Target, a DUF4384 domain-containing protein from Thermaceae: MRKLMLFLGLAGLLSACTVTTQGGARVNLRFGVDLTPTIIRLEPDRGPGSTYFVGEFVKFYLSLDRPGYVALVAIDPNGQTYEFSRYYLQAGSHLLSGPQGNPNFGFQLRPPRGLERVRAIYTDSPYPPGFTFSGVYTYETWDRQTSIYLRQTGARIRDVAETYFYIR

Starting minibinder: QRRFSEAEQDAIKRAFREAAAAGGWKAKLELRPDRGNPDELKVYARLYKREDGENYYLTFSLTLRRRQ

A model of the two together, with the target as the first chain:
């Protein structure tokens, strides 16, 4: 596995710039389904790995290369999983700060304190009625459950992106 | 030059896509010129490939700052 060419000499342009990296690089993962990269960006508004205090609000930058349905789901530090918003979004950049149709100050953060992981799940069709991302999971079982949910949607085009932040 | 022109942005996208393709990755990119710092360009990249039945992602962002 020698290289993804993260550093390319393709660009004299890059040698004419200083480069500052941000956000984690991650090589994984399996959901047991075919994914099509439709999500370009998913980040909390302070950036991945940032810190928020209990009672503060988080917003999410999300960018899509095509329109579709997006669910925001989280796993908290205790392994509790929950879906906290659903959208139908056009292609382009979005700042998600509340439920579809009622954006506000963001999503208010509550205990427990610690690492919060958030996934955006894209599908080209709406989720079935009564479909929800709920339960208590480990990170391993969360991946498996996400695969089950994606298969149950019946969507032809599916994608998953993940980000994280800390609640203090 | 202060801002990254459309031609420069297209060249950056092409360079990233070609580099990713050389490693077997598809690339989704969003480039955003910084309104407050015209010498800066934000690059949001999501690289994807499927290999041996598994999905692999490599997600990162960069800030490119033009040297003066």
């Amino acid at each position: 596995m020698r290289k993804l060419m993260l550093f390319l000499g393709l660009a004299g342009l890059l040698s004419a710039c200083t480069v500052t990296t941000q956000g984690g690089a991650r090589v994984n993962l399996r959901f047991g389904v075919d994914l099509t990269p439709t999500i370009i960006r998913l980040e909390p508004d302070r950036g991945p790995g940032s810190t928020y205090f209990v009672g503060e609000f988080v917003k999410f930058y999300l960018s899509l290369d095509r329109p579709g349905y997006v669910a925001l789901v989280a796993i908290d530090p205790n392994g509790q999983t929950y879906e906290f918003s659903r959208y139908y979004l056009q292609a382009g950049s979005h700042l998600l700060s509340g439920p579809q149709g009622n954006p506000n100050f963001g999503f208010q953060l509550r205990p427990p304190r610690g690492l919060e992981r958030v996934r955006a799940i894209y599908t080209d069709s709406p989720y079935p009625p009564g479909f929800t991302f709920s339960g208590v999971y480990t990170y391993e079982t969360w991946d498996r459950q996400t695969s089950i949910y994606l298969r149950q949607t019946g969507a032809r085009i599916r994608d998953v992106a993940e980000t994280y932040f800390y609640i203090r | 030059q202060r801002r990254f022109s459309e031609a420069e942005q297209d060249a950056i996208k092409r360079a990233f896509r070609e580099a990713a393709a050389a490693g077997g990755w598809k690339a989704k990119l969003e480039l955003r010129p910084d309104r407050g710092n015209p010498d800066e360009l934000k690059v949001y990249a999501r690289l994807y490939k499927r290999e041996d039945g598994e999905n692999y992602y490599l997600t990162f962002s960069l800030t490119l700052r033009r040297r003066q």

All structures and binding effects described here were computed, not measured.

## Step 1: Glu30 to Asp, Tyr44 to Met

Assuming the binder acquired Glu30 to Asp and Tyr44 to Met, the complex was predicted to be far less stable. In the starting design, Glu30 on strand 1 hydrogen-bonded to target Ser63 and Ser93, while Tyr44 on strand 2 lay against target Arg41 and Glu43 and hydrogen-bonded to the arginine. Aspartate has less reach and methionine lacks a hydroxyl, but the variant could not be placed reliably and neither mutation could be singled out.

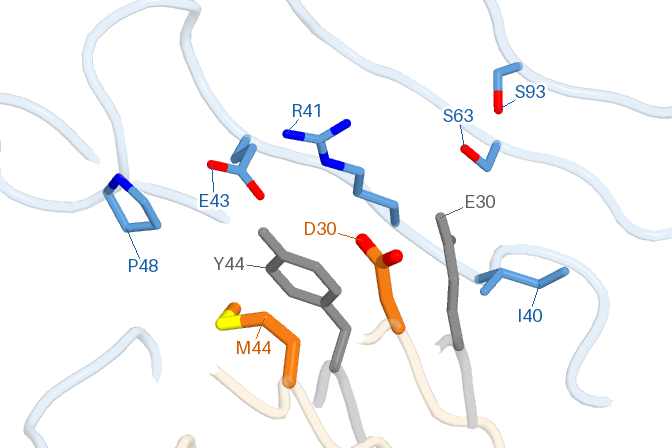
Binder Glu30 to Asp and Tyr44 to Met (old side chains gray, new ones orange), with target Arg41, Glu43, Ser63 and Ser93 in blue. Here and below, any dashes link polar atoms that lie close in one sampled model; the discussion ignores those that don't recur across predictions.

## Step 2: Lys28 to Tyr, Leu58 to Met

When Lys28 to Tyr and Leu58 to Met were introduced into the incumbent, still the starting design, predicted binding declined. Lys28 on strand 1 had rested on target Pro37 and Ile40 and formed a salt bridge with Asp65, despite the nearby Arg66. Leu58 on strand 3 only grazed the target. Losing the salt bridge was a plausible cause, though the mutations were not separated and the new pose was uncertain.

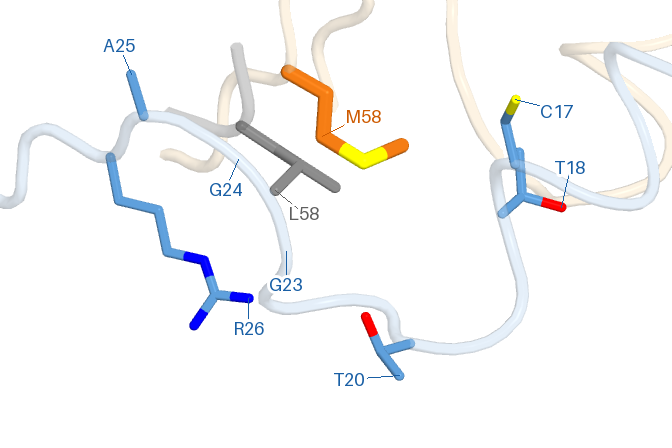
Binder Leu58 to Met, with target Gly24, Ala25 and Arg26.

## Step 3: Tyr56 to Lys, Leu64 to Val

Under Tyr56 to Lys and Leu64 to Val, the computed affinity moved downward. Both sit on strand 3, where Tyr56 had leaned on target Asn28 and Leu64 on target Cys17 and Val19. Removing a ring and shortening a hydrophobic side chain may each have cost packing, but no trustworthy pose was available to show it.

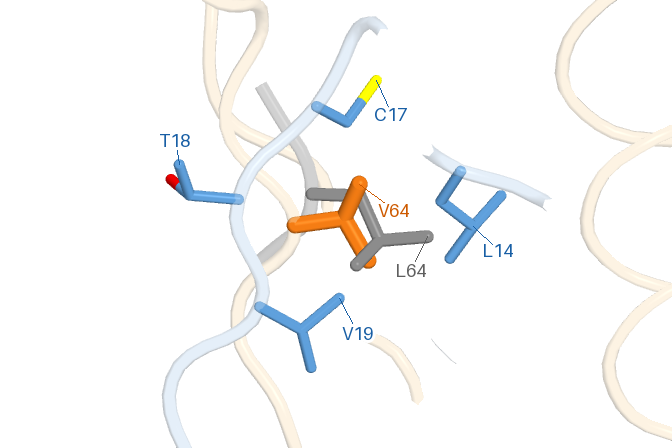
Binder Leu64 to Val, with target Leu14, Cys17 and Val19.

## Step 4: Tyr44 to Arg, Arg65 to Thr

With Tyr44 to Arg and Arg65 to Thr, the modelled association deteriorated sharply. An arginine at binder position 44 would face target Arg41, inviting repulsion. Arg65 on strand 3 had paired with target Thr18 through its backbone, which threonine could in principle also do. Suspicion therefore fell on position 44, unconfirmed given the paired mutations and doubtful pose.

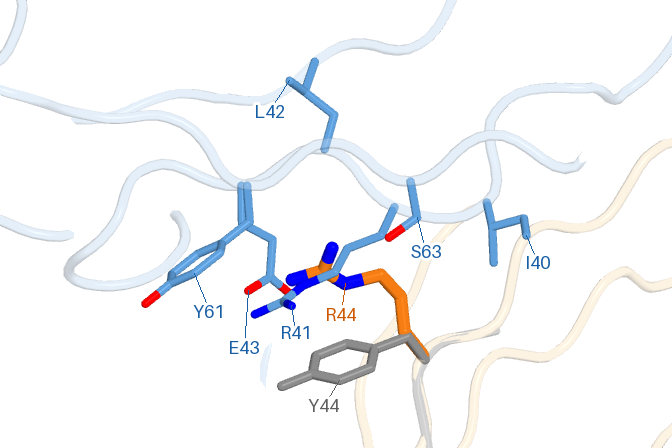
Binder Tyr44 to Arg, laid onto the earlier design's pose, with target Arg41 and Glu43.

## Step 5: Glu30 to Val

Should Glu30 to Val be made, recognition of the target was expected to deteriorate greatly. Valine is short and nonpolar, unable to replace the glutamate's hydrogen bonds to target Ser63 and Ser93. Although the variant's placement was unreliable, this single mutation suggested that the site needed a polar group with reach.

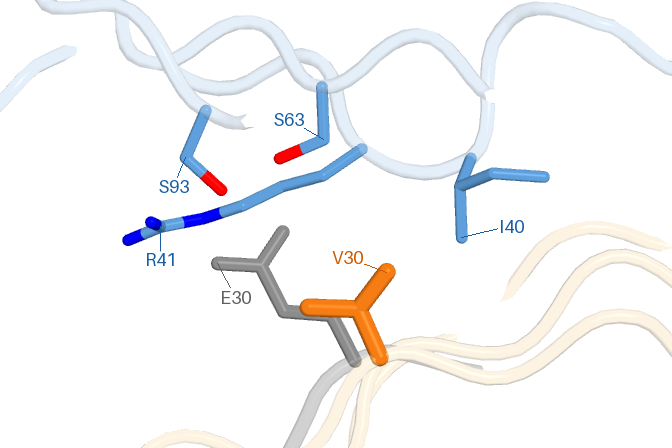
Binder Glu30 to Val, with target Ile40, Ser63 and Ser93.

## Step 6: Tyr57 to Asp

Assuming the binder took on Tyr57 to Asp, the complex was predicted to be less stable. Tyr57 on strand 3 had paired backbones with target Val27, covered Leu35 and hydrogen-bonded to Asp159. Aspartate would offer little to the leucine and could repel the target's aspartate, though no dependable pose confirmed this.

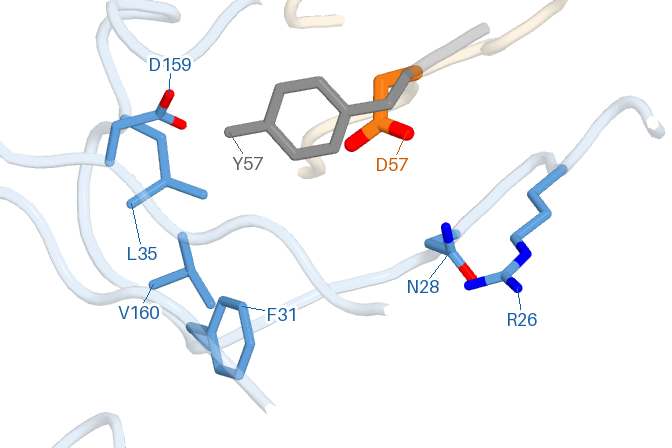
Binder Tyr57 to Asp, with target Leu35 and Asp159.

## Step 7: Ala15 to Ser, Tyr44 to Val

When Ala15 to Ser and Tyr44 to Val entered the incumbent, predicted binding declined steeply. Ala15 on the helix had touched target Leu10, a greasy neighbour less suited to serine. Valine at binder position 44 could neither hydrogen-bond to target Arg41 nor match the ring's surface. The pose was unresolved, and either mutation could have contributed.

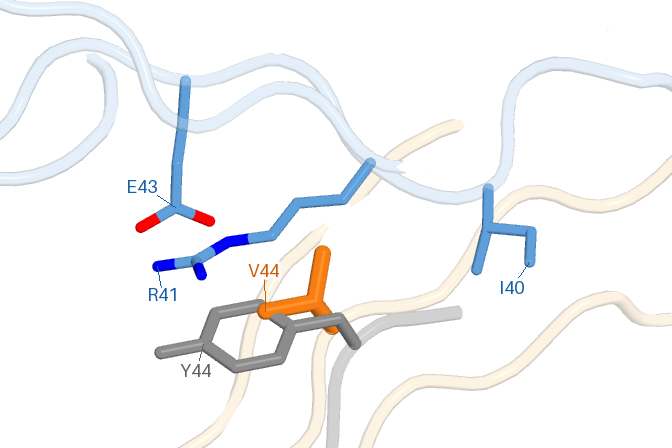
Binder Tyr44 to Val, with target Ile40, Arg41 and Glu43.

## Step 8: Arg67 to Lys

Under Arg67 to Lys, the computed affinity hardly moved. In the binder's tail, Arg67 had paired backbones with target Ala16 and lain along Ala16, Cys17 and Thr18. Lysine kept the pairing, shifted its packing toward target Ser15 and hydrogen-bonded to that residue's backbone. Either long, basic side chain apparently served, and the starting design remained the incumbent.

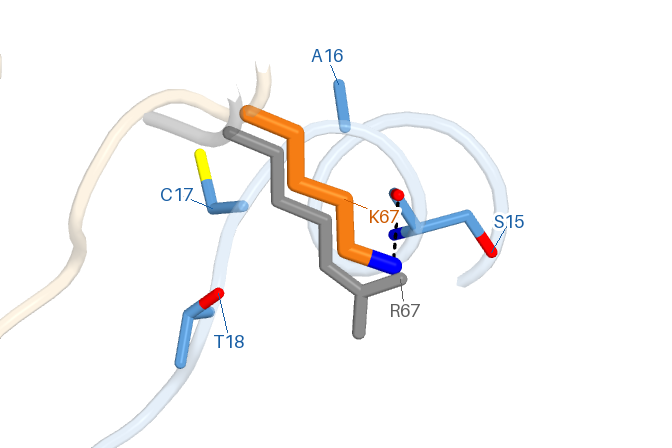
Binder Arg67 to Lys, with target Ser15 through Thr18.

## Step 9: Tyr48 to Ser

With Tyr48 to Ser, the modelled association seemed to improve. Tyr48 on strand 2 had covered target Leu35 and Pro37 and hydrogen-bonded to the Leu35 backbone, whereas serine only brushed Pro37. Binder Tyr57 now packed on that proline, giving up its bond to target Asp159. Binder Lys28 gained a hydrogen bond to the proline's backbone, and binder Ser61 one to target Glu43, while some packing on target Leu35 and Ala161 was lost. Removing the ring may have let its neighbours settle better. Ser48 was carried forward.

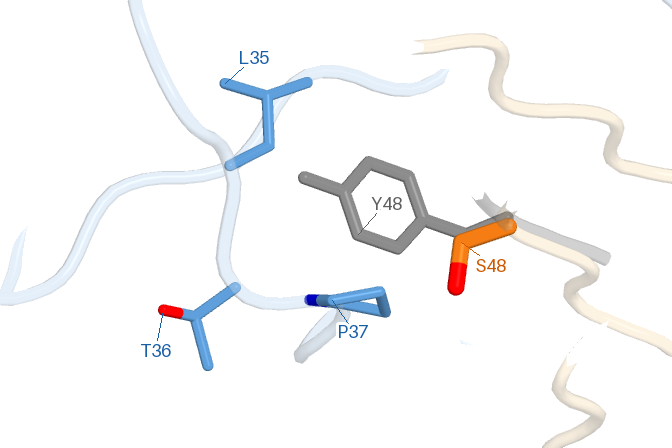
Binder Tyr48 to Ser, with target Leu35, Thr36 and Pro37.

## Step 10: Phe4 to Ile, Glu54 to Ile

Should Phe4 to Ile and Glu54 to Ile be made, recognition was expected to deteriorate severely. Phe4, in the loop before the helix, had packed on target Cys17, and Glu54 on strand 3 had only skimmed target Asn28 and Arg30. Such light contacts did not explain so large a loss, and the variant had no credible pose.

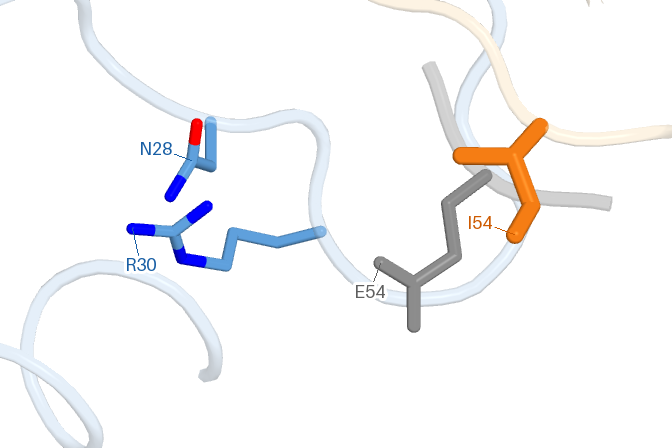
Binder Glu54 to Ile, with target Asn28 and Arg30.

## Step 11: Ala20 to Phe

Assuming the binder acquired Ala20 to Phe, the complex was predicted to be more stable. Neither residue at this helix position made lasting contact with the target. Elsewhere, binder Ala15 gained packing on target Leu14, and binder Thr63 a hydrogen bond to target Gln22. The benefit was presumably indirect, perhaps through a better-seated helix. Phe20 joined Ser48 in the incumbent.

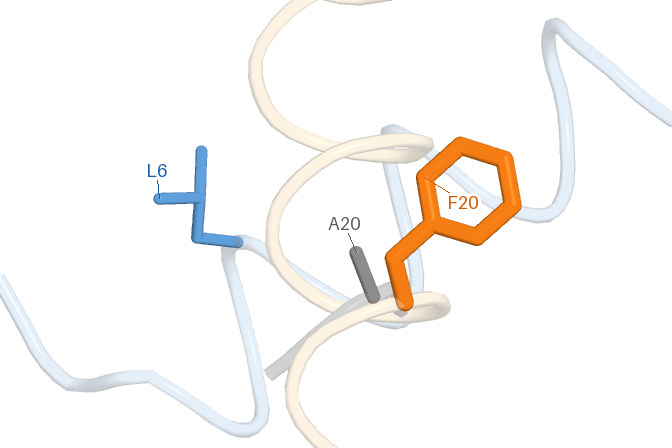
Binder Ala20 to Phe, with target Leu6.

## Step 12: Glu30 to Val

When Glu30 to Val was introduced into this incumbent, predicted binding declined heavily, as in step 5. Valine packed on target Ile40 but forfeited the hydrogen bonds to Ser63 and Ser93. Binder Asn55 gained bonds to the target backbone, while binder Tyr44 and Tyr57 lost packing on target Glu43 and Pro37, respectively. A hydrophobic contact was apparently a poor substitute for the glutamate's polar ones.

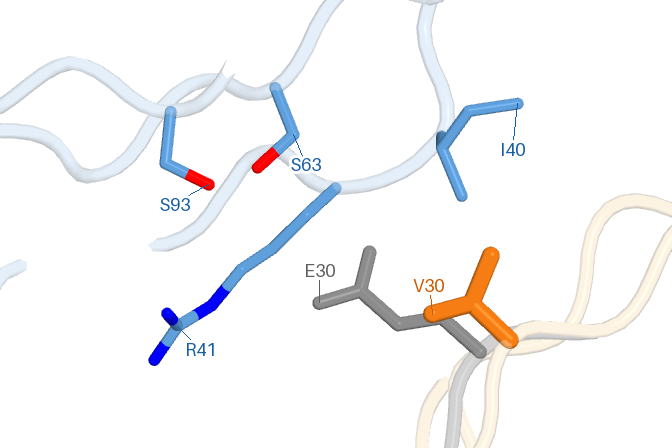
Binder Glu30 to Val, with target Ile40, Arg41, Ser63 and Ser93.

## Step 13: Arg66 to Gln

Under Arg66 to Gln, the computed affinity moved downward. At the end of strand 3, both residues made only glancing contact with target Ala16 and Cys17. Binder Leu64 gained packing on target Cys17, and binder Ala15 lost it on target Leu14. These small shifts gave no clear explanation.

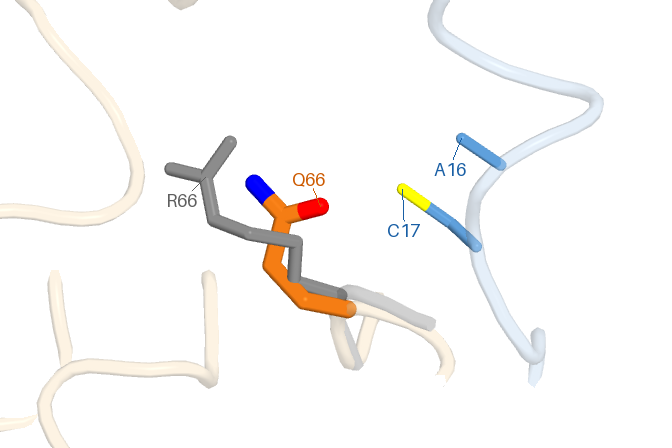
Binder Arg66 to Gln, with target Ala16 and Cys17.

## Step 14: Thr59 to Met, Ser61 to Leu

With Thr59 to Met and Ser61 to Leu, the modelled association seemed to improve. On strand 3, Thr59 had hydrogen-bonded to the backbones of target Ala25 and Glu162; methionine instead lay across Ile39, Ile40, Arg41 and Ala161. Ser61 had paired with target Gln22 and Gly23 and bonded to Glu43; leucine kept the Gln22 pairing and packed on Gln22 and Pro48.

Binder Tyr44 picked up a hydrogen bond to target Glu43, while binder Arg50 lost its salt bridge to target Asp34 and binder Tyr57 its pairing with target Val27. Added nonpolar burial probably outweighed the lost polar contacts, though neither mutation could take the credit alone. Both were carried forward.

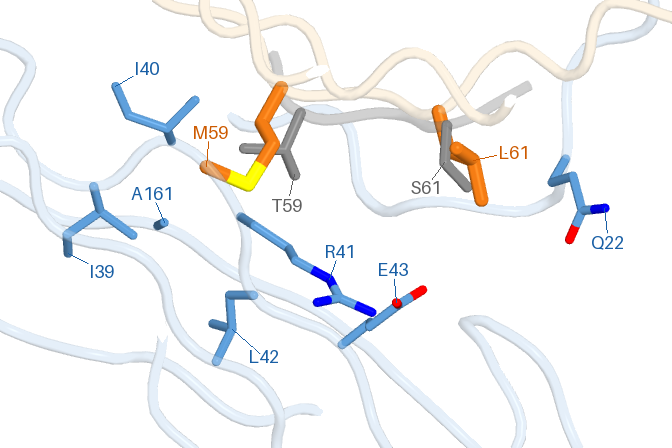
Binder Thr59 to Met and Ser61 to Leu, with target Gln22, Ile39, Ile40, Arg41 and Ala161.

## Step 15: Arg67 to Lys

Should Arg67 to Lys be made in this incumbent, recognition was expected to continue essentially unaltered. Lysine preserved the packing on target Ala16 through Thr18 and the bonds to the Ser15 and Ala16 backbones, dropping only the one to Cys17. As in step 8, the guanidinium group seemed dispensable. Arg67 stayed.

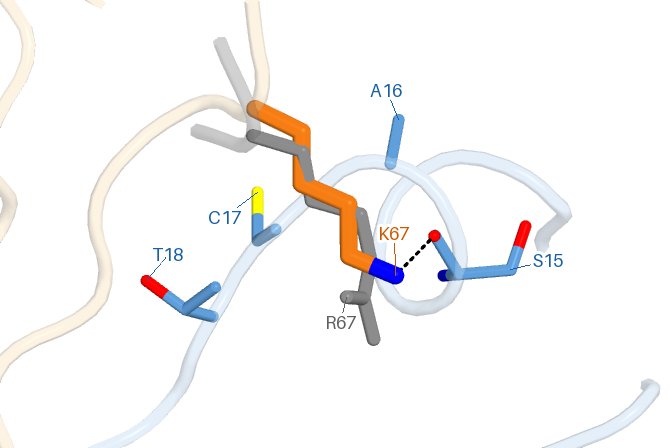
Binder Arg67 to Lys, with target Ser15, Ala16, Cys17 and Thr18.

## Step 16: Leu64 to Val

Assuming the binder took on Leu64 to Val, the complex was predicted to be less stable. Leucine had packed on target Val19, whereas valine touched Cys17 instead. Binder Phe16 gained contact with target Val19, but binder Arg65 lost a backbone hydrogen bond to target Thr18. Leucine's extra length probably helped hold the neighbouring strand in place.

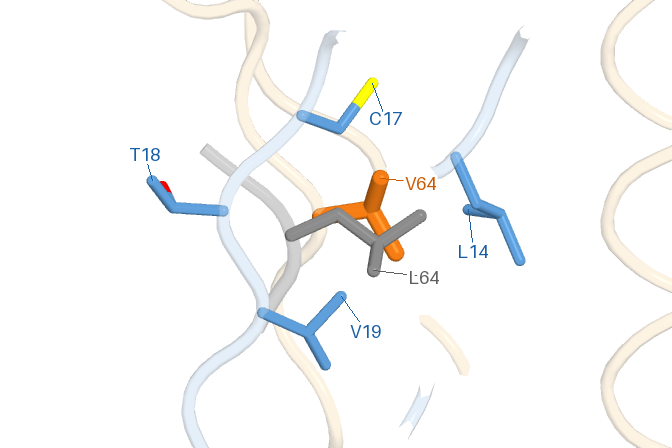
Binder Leu64 to Val, with target Cys17, Thr18 and Val19.

## Step 17: Ala45 to Phe

When Ala45 to Phe was introduced, predicted binding declined. Ala45 on strand 2 had no persistent target contact, and phenylalanine merely grazed target Ile40, while binder Arg65 again lost a bond to target Thr18. The ring may have crowded the binder's own fold, but the contacts left the cause open.

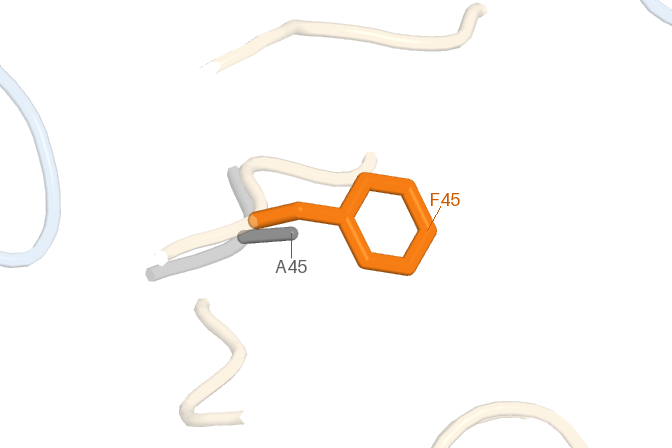
Binder Ala45 to Phe, with no target residue close enough to draw.

## Step 18: Leu61 to Arg

Under Leu61 to Arg, the computed affinity moved far downward. Arginine formed a salt bridge with target Glu43 but gave up leucine's backbone pairing with Gln22 and its packing on Gln22 and Pro48. Binder Tyr44 lost its bond to target Glu43, and binder Lys28 and Arg46 came off target Ile40. Since serine and leucine had both supported the pairing, the long, charged side chain probably disrupted the local fit.

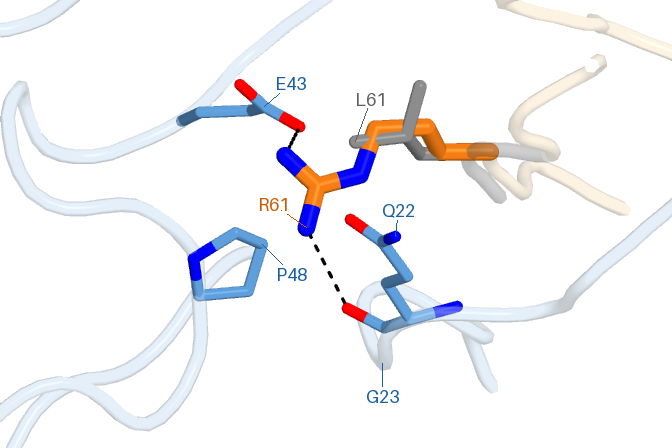
Binder Leu61 to Arg, with target Gln22, Glu43 and Pro48.

## Step 19: Tyr44 to Asp

With Tyr44 to Asp, the modelled association deteriorated drastically. Tyrosine had both packed against and hydrogen-bonded to target Arg41 and Glu43. Aspartate offers little surface and could repel the glutamate, although the variant's pose was uncertain. Together with the methionine, arginine and valine variants, this unaccompanied mutation suggested a need for a ring with a polar tip.

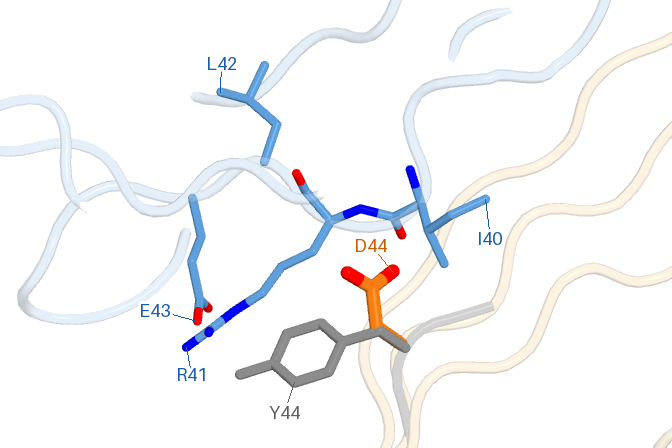
Binder Tyr44 to Asp, laid onto the earlier design's pose, with target Arg41 and Glu43.

## The best design and what the target wants

The best design was the incumbent from step 14, carrying Ala20 to Phe, Tyr48 to Ser, Thr59 to Met and Ser61 to Leu. It was predicted to bind far better than the starting design, with a confidently modelled interface.

Final sequence: QRRFSEAEQDAIKRAFREAFAAGGWKAKLELRPDRGNPDELKVYARLSKREDGENYYLMFLLTLRRRQ

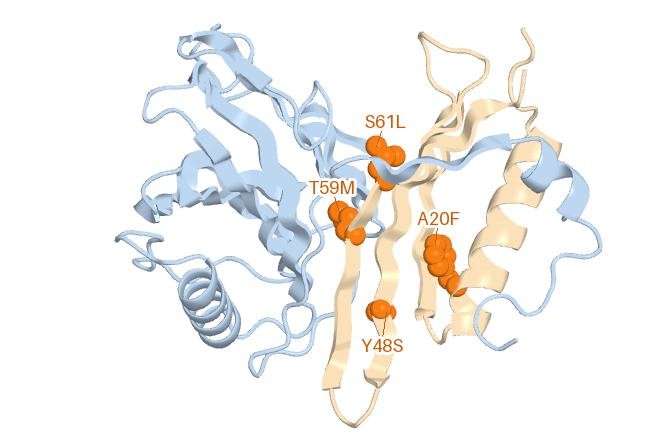
The whole final complex, with the target pale blue, the binder pale orange and side chains that differ from the start as orange spheres.

The predictions favored a binder whose strand 3 and tail paired backbones with the target from Ala16 to Gln22. Leucine suited binder position 64, against target Val19, and either arginine or lysine served at 67. Nonpolar Met59 and Leu61 were favored as a pair, covering target Ile39 to Arg41 and Pro48, while the binder's helix met target Leu10, Leu13 and Leu14.

On the binder's sheet, the predictions favored a long, polar Glu30 reaching target Ser63, Tyr44 against target Arg41 and Glu43, and Tyr57 over target Leu35 and Pro37, with a small residue at 48. Binder Lys28 and Arg46 supplied salt bridges to target Asp65 and Asp159, though neither was tested alone. Phe20 and Arg66 were preferred for reasons their own contacts did not reveal.

The binder mutations to avoid, by these predictions, were valine at 30 or 64, aspartate at 44 or 57, phenylalanine at 45, glutamine at 66, and arginine at 61, where a new salt bridge came at the expense of backbone pairing and packing.